# A helical minibinder against a Nudix hydrolase domain

Target sequence: MVERRRSCVFCLHENRLLAIELEDPTTRKRFWSLPGGAIEAGETASEAAIRETFEETGYRVQLTSRGFPTSYHFRWNCQTYDCTTYWFTAELKPTLPAVVDDATYLLKRQWLPWPKSDFLFSNNPAFNEAFERFSST

Starting binder, 94 residues: SREARRRLKAILRRVVERAERRGNVSPEDAIREFFREVRREGLSSGAEIAARIVFNNFGDAFAQVLEDFLRVLRSALREEYPPEEADRLMELFQ

A model of the two together, with the target as the first chain:
Amino acid sequence: MVERRRSCVFCLHENRLLAIELEDPTTRKRFWSLPGGAIEAGETASEAAIRETFEETGYRVQLTSRGFPTSYHFRWNCQTYDCTTYWFTAELKPTLPAVVDDATYLLKRQWLPWPKSDFLFSNNPAFNEAFERFSST
Amino acid sequence: SREARRRLKAILRRVVERAERRGNVSPEDAIREFFREVRREGLSSGAEIAARIVFNNFGDAFAQVLEDFLRVLRSALREEYPPEEADRLMELFQ
């Protein structure tokens, strides 16, 4: 089991949530996630949140919370990860979306109607925990 | 073709980068500029690919109403193509 530290961004704009659709390169299973990814060496969780959001979606965001951690196991590309994810709320900066480079595992970004689309994340308990935290505030 | 798609995406990337440097956050202005650039670079025959690239990049930027995006796209296409061709292209996104 591989340890992994990640950041994720919950960016709600005009009742829509910024999301990405992913495809596991081995199983070809598709699922929705929030923009985010591994925290790199020398990078804070906050910096990773902003960087990964821009890389994956082309959108620039400003974080509006300190972030909170959750821990969970995650299976991807035949590997099981022991993940700690730092979750941030964010606001959309008023910039145009940059063109995002193609990636085999990242199918698309989309603004999902919210909270109407919350069922798309129900298969991952870490998202359920994070969403409960966001909705109770 | 893959080469036409690559060239068209490069045009859109430059258009967005220029808009950002100018502080222009209007997706409508960027979409119109993109199609003018497509014509200027002689890539008008790739209209379907160009429209799909714009749809993929900006279709969700009008998060509240897809209909507003489609209206902007139709208007921008009609500035650069005959109305009948623009309307036919818009049928791809019904």

The target was a Nudix hydrolase domain-containing protein from unclassified Gammaproteobacteria. The site comprised a loop running from Pro94 to Asp102 and a neighboring surface that included Arg16, Tyr59, Arg109 and Trp111. Binder helix 1 lay along that loop, while the end of helix 3 and the residues after it met the neighboring surface.

All structures and effects described here were computed, not measured. Each mutant was made from the template, the best design so far, and compared with it.

## 1. V25L/F58R/A61N

V25L/F58R/A61N was predicted to disfavor binding strongly. In the template, Val25 and Phe58 had rested on the target's Pro94 and Pro97, and Ala61 had grazed its Tyr59. The mutant could not be placed reliably. Setting a charge against a nonpolar proline ring may have been costly, but the three effects were inseparable.

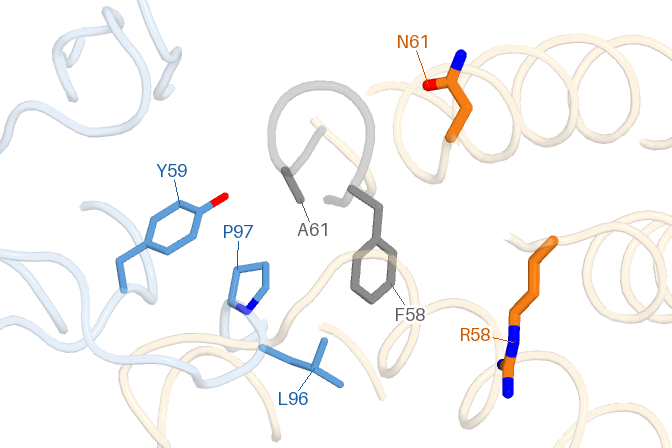
F58R/A61N overlaid on the template's pose near target Tyr59, Leu96 and Pro97, with old side chains gray, new ones orange and target residues blue. In every panel, a dashed line is a polar contact in that particular model; the description keeps to bonds found in a majority of the models.

## 2. D60F

Under D60F, the modelled interface became neither stronger nor weaker, and the template stood. Binder Asp60 had formed a salt bridge with the target's Arg109, hydrogen-bonded to Tyr59 and packed against Trp111. Phenylalanine only brushed target Arg16, Gln110 and Trp111, and binder Asn57 lost its backbone bond to Arg109. These polar contacts may have been worth little, since forming them means giving up bonds to water.

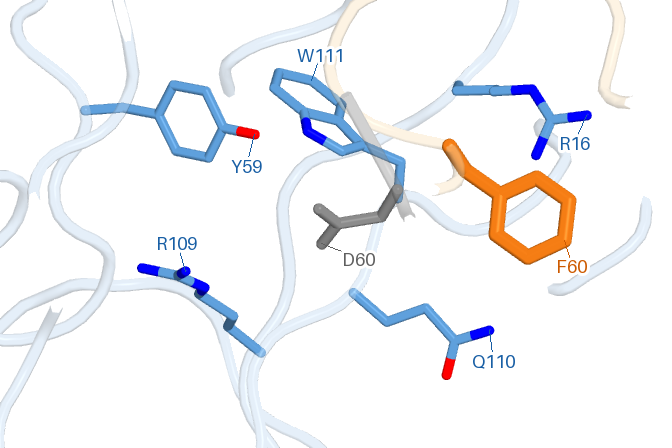
D60F with target Arg16, Tyr59, Arg109, Gln110 and Trp111.

## 3. A61L

Predicted binding was diminished by A61L. Binder Ala61 had made only marginal contact with target Tyr59, and no dependable pose emerged with leucine. This position in helix 3 probably had too little room for a larger, branched side chain.

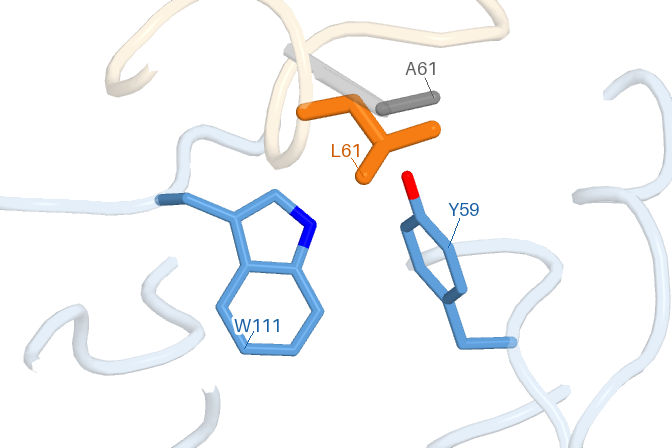
A61L overlaid on the template's pose near target Tyr59 and Trp111.

## 4. L12I/V16L/V25Q

L12I/V16L/V25Q strongly disfavored binding in the prediction. Binder Leu12 had packed against target Val99, Val16 had skimmed Leu96 to Ala98, and Val25 had met Pro94. The mutant's placement was uncertain. Reshaping two nonpolar contacts and making a third polar may together have spoiled the fit to the loop.

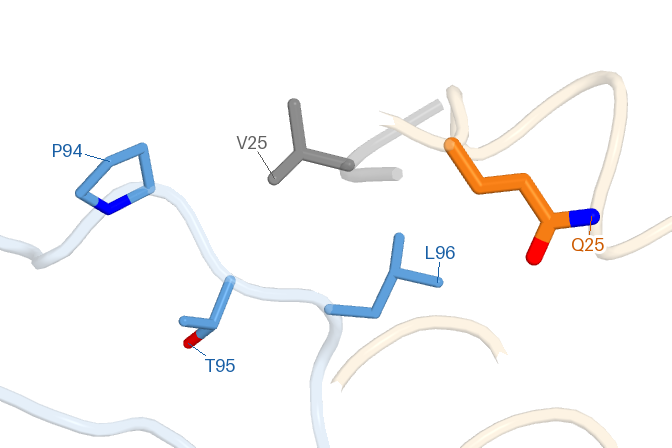
V25Q overlaid on the template's pose near target Pro94, Thr95 and Leu96.

## 5. L12Y

Under L12Y, the computed interface became far weaker. This change alone left no trustworthy pose. Leucine had supplied a compact aliphatic partner for target Val99, and a rigid, hydroxyl-bearing ring was probably hard to accommodate there or within the binder's own fold.

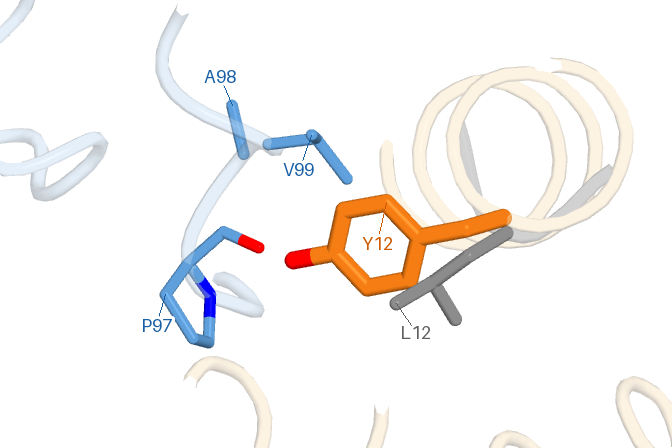
L12Y overlaid on the template's pose near target Pro97, Ala98 and Val99.

## 6. A63F

Predicted binding was enhanced by A63F, and this mutant became the template. Binder Ala63, just after helix 3, had packed against target Arg16 and Trp111, with a backbone hydrogen bond to Arg16. Phenylalanine made only light contact with Arg16 in this model. Binder Asp60 gained a hydrogen bond to the backbone of target Trp111, while binder Gln64 lost one to the backbone of Glu14. These contacts did not clearly explain the gain.

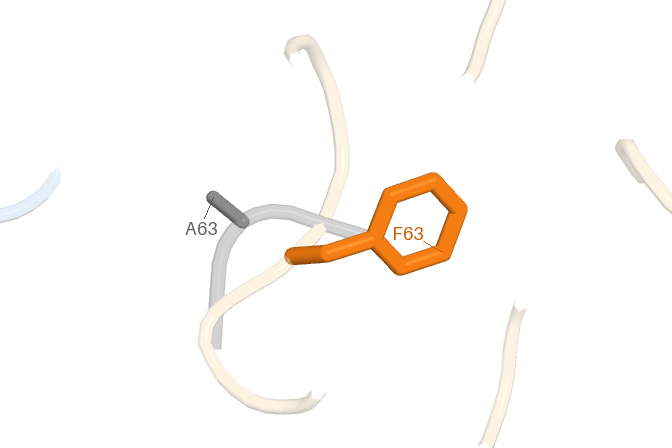
A63F with the earlier binder overlaid on the mutant's pose, and no target residue near enough to draw.

## 7. V16I/N24D/Q64G

V16I/N24D/Q64G was predicted to favor binding, and all three changes entered the template. Binder Ile16 packed against target Ala98, which valine had only skimmed, and Val25 regained its packing on Pro94. Binder Asp24, like asparagine, stayed at the fringe of target Leu96. Gly64 gave up a hydrogen bond to target Glu14 and just grazed Arg16. Isoleucine's extra carbon may have filled a gap, though its contribution was not isolated.

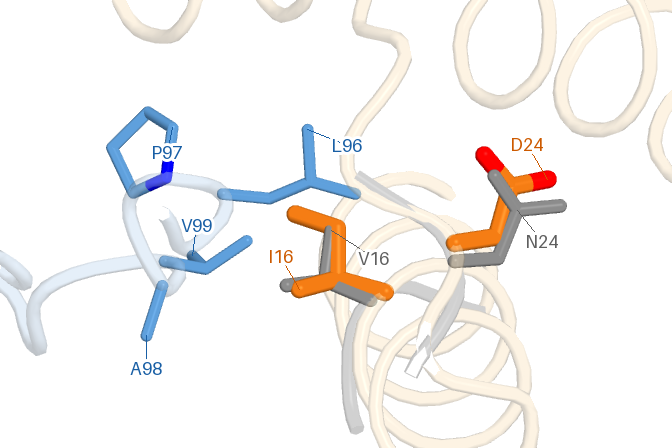
V16I/N24D with target Leu96, Pro97, Ala98 and Val99.

## 8. G59A/A61S/V65N

Under G59A/A61S/V65N, the modelled interface became stronger, and this mutant became the template. Binder Ser61 settled against target Pro97, which alanine had barely reached, consistent with a space suited to small residues. Binder positions 59 and 65 had no lasting target contact before or after. Alanine may have steadied helix 3 better than glycine, but no single change could be credited.

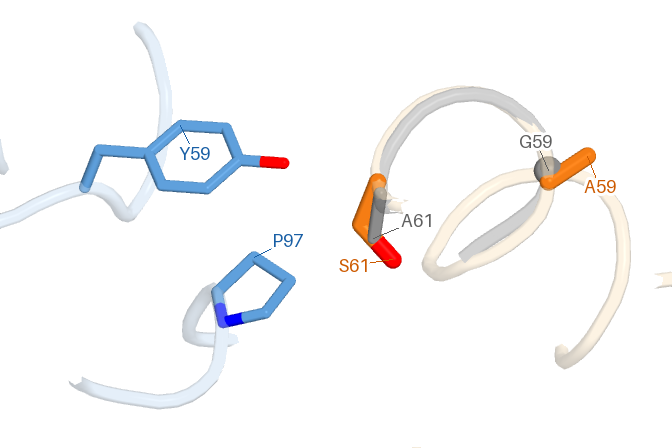
A61S/G59A with target Tyr59 and Pro97.

## 9. L12M/R13E/F63V

Predicted binding was greatly diminished by L12M/R13E/F63V. Binder Met12 kept the contact with target Val99, but Glu13 placed a negative charge beside Asp101, where arginine had formed a salt bridge. In the current template, Phe63 packed against target His13, Arg16, Leu92 and Trp111, whereas valine reached only Arg16. Binder Phe58 and Asp60 also lost contacts. Repulsion and lost packing were both plausible causes.

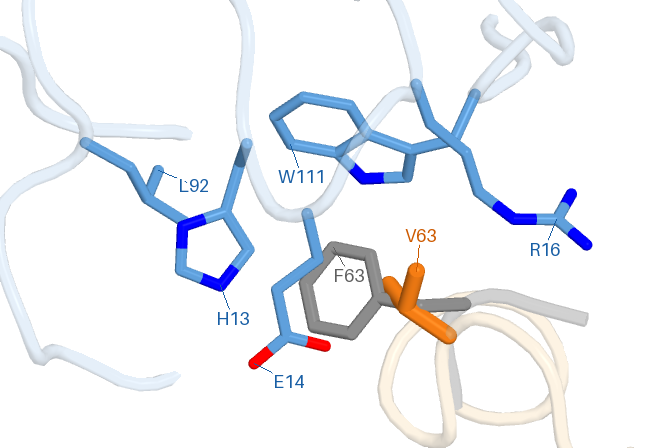
F63V with target His13, Glu14, Arg16, Leu92 and Trp111.

## 10. D60Q/S61A/G64E

D60Q/S61A/G64E was computed to disfavor binding strongly. Binder Asp60 had lain against target Gln110 and Trp111, bonding to the latter's backbone, with Ser61 on Pro97 and Gly64 near Arg16. The mutant had no reliable pose, so which change disturbed this region remained unknown.

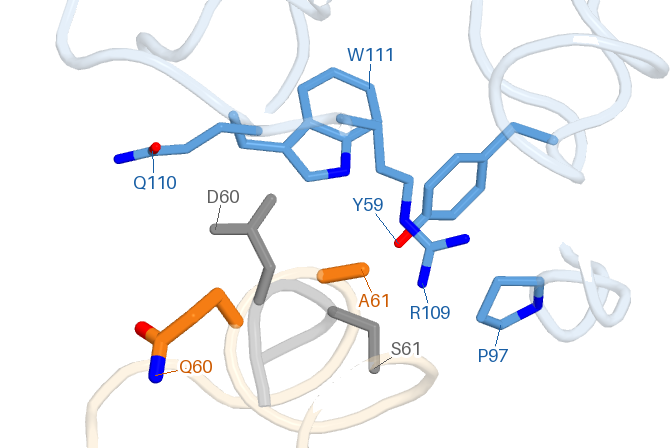
D60Q/S61A overlaid on the template's pose near target Tyr59, Pro97, Arg109, Gln110 and Trp111.

## 11. S26M/D60M/F63I

Under S26M/D60M/F63I, the predicted interface became much weaker. Binder Met26, like serine, hardly met target Leu96. Met60 still packed against target Gln110 and Trp111 but lacked aspartate's hydrogen bond. Ile63 retained target Arg16 and Trp111 while losing His13, Leu92 and the backbone bond to Arg16, suggesting that a branched chain covered less than the ring. A new bond from binder Asn57 to target Arg109 did not compensate.

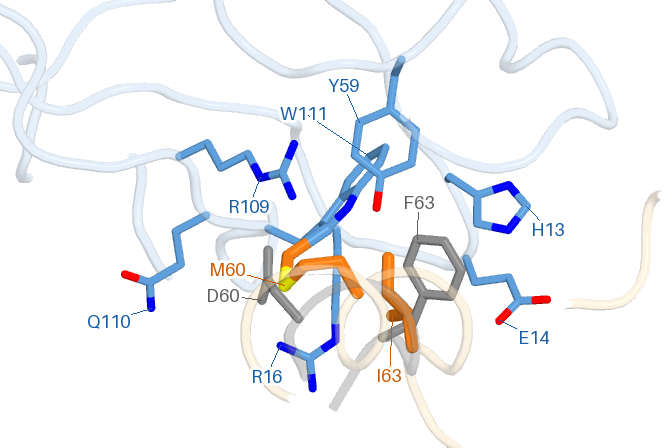
F63I/D60M with target His13, Glu14, Arg16, Tyr59, Arg109, Gln110 and Trp111.

## 12. K9S/N57Y/F58V

Modelled binding was sharply diminished by K9S/N57Y/F58V, and no credible pose was found. Binder Lys9 had paired with target Asp102 and leaned on Val99, Asn57 had hydrogen-bonded to the Pro97 backbone and Arg109, and Phe58 had covered Pro97. The changes probably undermined the hold of helices 1 and 3 at once.

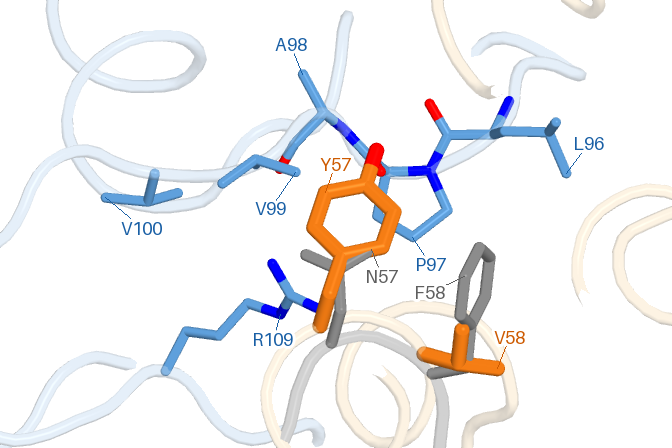
N57Y/F58V overlaid on the template's pose near target Leu96 to Val100 and Arg109.

## 13. A30V/N57D/F58W

A30V/N57D/F58W heavily disfavored binding in the prediction. Binder Val30 packed more closely on target Leu96, and Trp58 spread across Leu96, Pro97 and Val99, adding hydrogen bonds. However, Asp57 lost the bond to the Pro97 backbone, as expected of a side chain unable to donate to a carbonyl. Binder Val25 also left target Pro94, and Asp60 lost its bond to Trp111. The added bulk may have displaced established contacts.

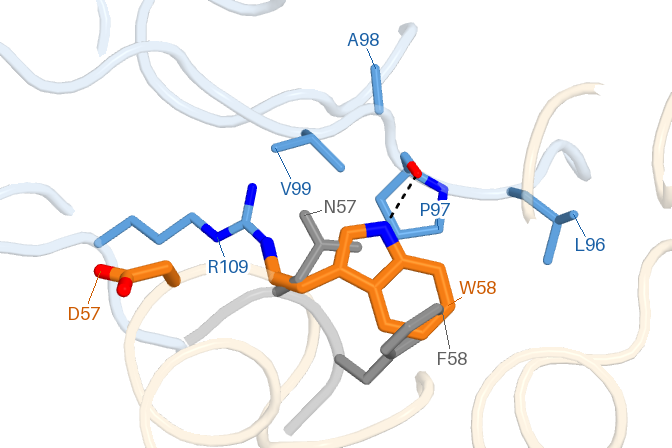
F58W/N57D with the template overlaid on the mutant's pose, near target Leu96 to Val99 and Arg109.

## 14. F55Y

Under F55Y, the computed interface stayed about as strong, and the template was retained. Neither residue at this helix 3 position touched the target consistently, so the hydroxyl presumably had little to offer. Binder Ile16 gained packing on target Leu96 without evident benefit.

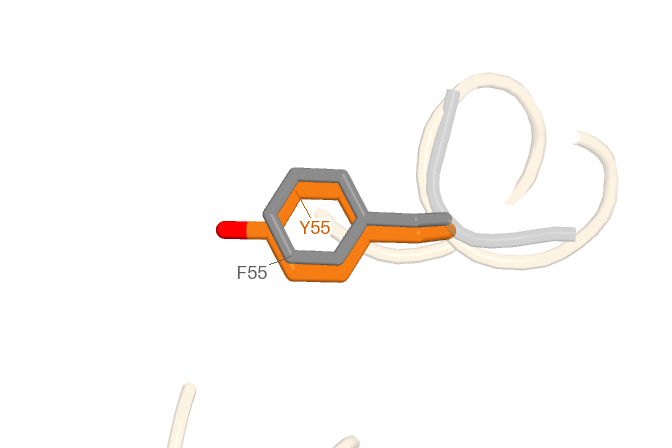
F55Y, with no target residue near enough to draw.

## 15. V25K

Predicted binding was essentially unaffected by V25K, which was not carried forward. Binder Lys25 packed against target Pro94 as valine had. Its hydrocarbon stem could probably provide that contact while the charged tip remained in water.

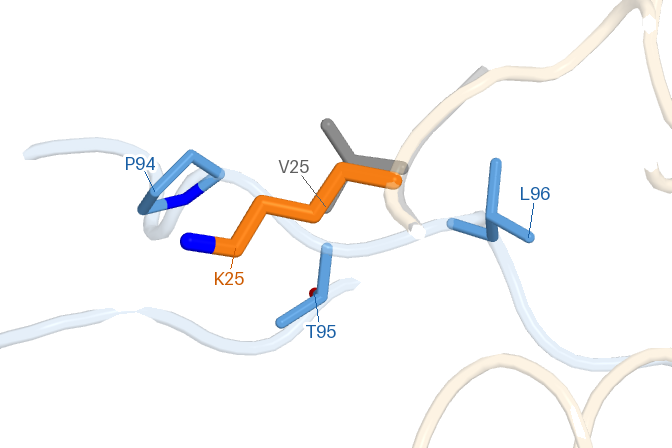
V25K with target Pro94, Thr95 and Leu96.

## 16. I16L/S61A/F63A

I16L/S61A/F63A was predicted to disfavor binding. Binder Leu16 reached target Leu96 as well as Ala98, but Ala61 drew back from Pro97, and Phe58 lost its packing there. Ala63 merely brushed target Glu14 and Arg16. Removing the ring was a likely contributor, since introducing it alone had helped.

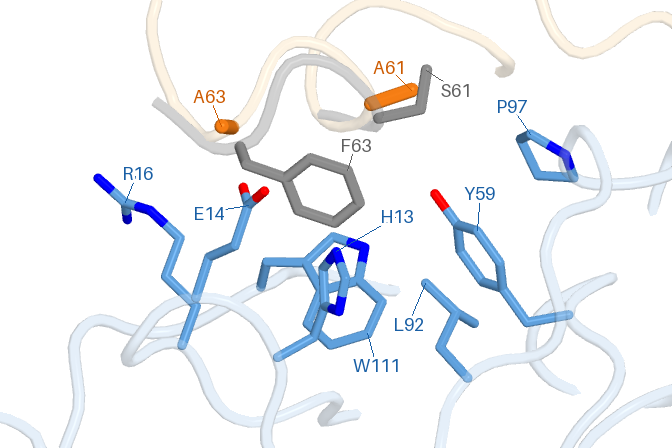
F63A/S61A with target His13, Glu14, Arg16, Tyr59, Leu92, Pro97 and Trp111.

## 17. K9E/R13A/F63E

Under K9E/R13A/F63E, the modelled interface became far weaker, with no reliable pose. The changes removed the partners that binder Lys9 and Arg13 had given target Asp102 and Asp101. They also replaced the ring beside target Leu92 and Trp111 with a carboxylate. Charge mismatch and lost packing probably combined.

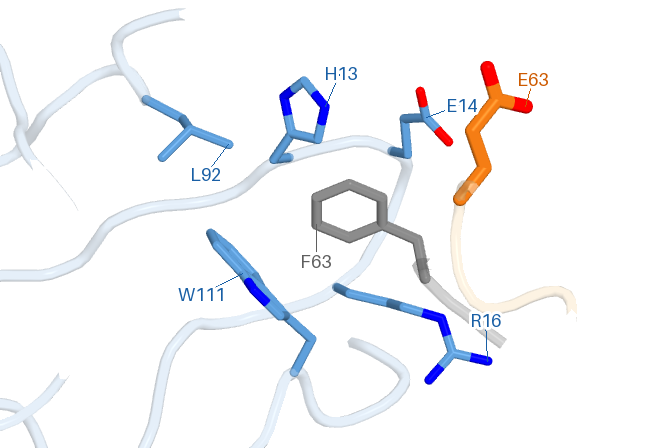
F63E overlaid on the template's pose near target His13, Glu14, Arg16, Leu92 and Trp111.

## 18. E20W/N57L/D60W

Predicted binding was diminished by E20W/N57L/D60W. Binder Trp20 traded a salt bridge with target Arg60 for packing on Leu96 and Ala98 and a bond to the Leu96 backbone. Leu57 packed on target Pro97 but lost asparagine's bonds, and Trp60 met Arg16 and Trp111 without aspartate's bond. New hydrogen bonds formed nearby, yet binder Val25, Ser61 and Phe63 each lost packing. The larger residues seemingly rearranged the interface at a net cost.

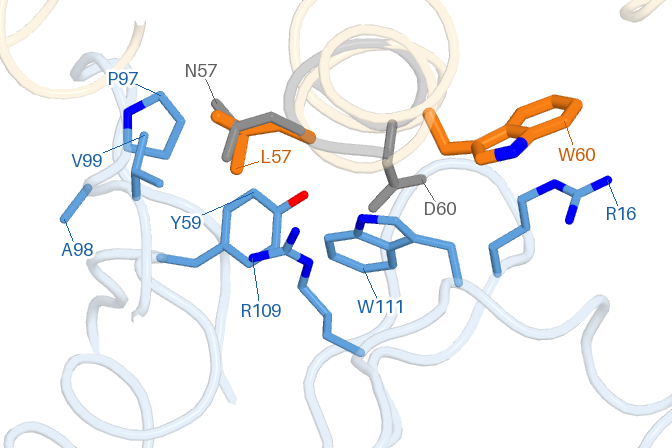
N57L/D60W with the template overlaid on the mutant's pose, near target Arg16, Tyr59, Pro97 to Val99, Arg109 and Trp111.

## The final design

The best design was mutant 8, which differed from the start by V16I/N24D/G59A/A61S/A63F/Q64G/V65N. Its interface was modelled with confidence, and its predicted binding was far better than the starting binder's.

Final sequence: SREARRRLKAILRRVIERAERRGDVSPEDAIREFFREVRREGLSSGAEIAARIVFNNFADSFFGNLEDFLRVLRSALREEYPPEEADRLMELFQ

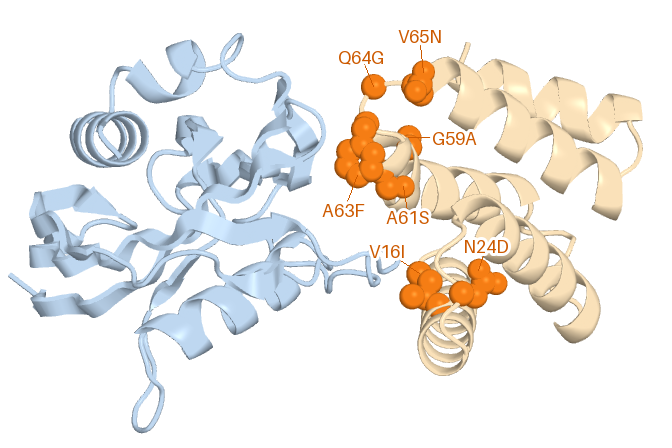
The final complex, with the target pale blue, the binder pale orange and side chains differing from the start as orange spheres.

## What the target wants from a binder

Along the target's loop, the predictions favored well-fitted nonpolar residues: binder Leu12 on Val99, Ile16 on Ala98, Pro27 on Leu96 and Phe58 on Pro97. They also favored complementary charges, with binder Arg5, Lys9 and Arg13 facing target Asp101 and Asp102, and binder Glu20 facing target Arg60. Most of these preferences rested on modelled contacts and combined changes.

Around the end of helix 3, the favored binder had a hydrogen-bond donor at 57, a small residue at 61 and phenylalanine at 63, against target His13, Arg16, Leu92 and Trp111. A63F was the only improvement traced to a single change. Binder Asp60 bonded to the target's Trp111 backbone, although phenylalanine had been tolerated at 60 in the starting design. Positions 25 and 55 accepted lysine and tyrosine, respectively.

The predictions argued against tyrosine at binder position 12, leucine at 61 and loss of the ring at 63. Less directly, they discouraged acidic residues at 9 or 13, and added bulk that won new contacts by sacrificing existing ones.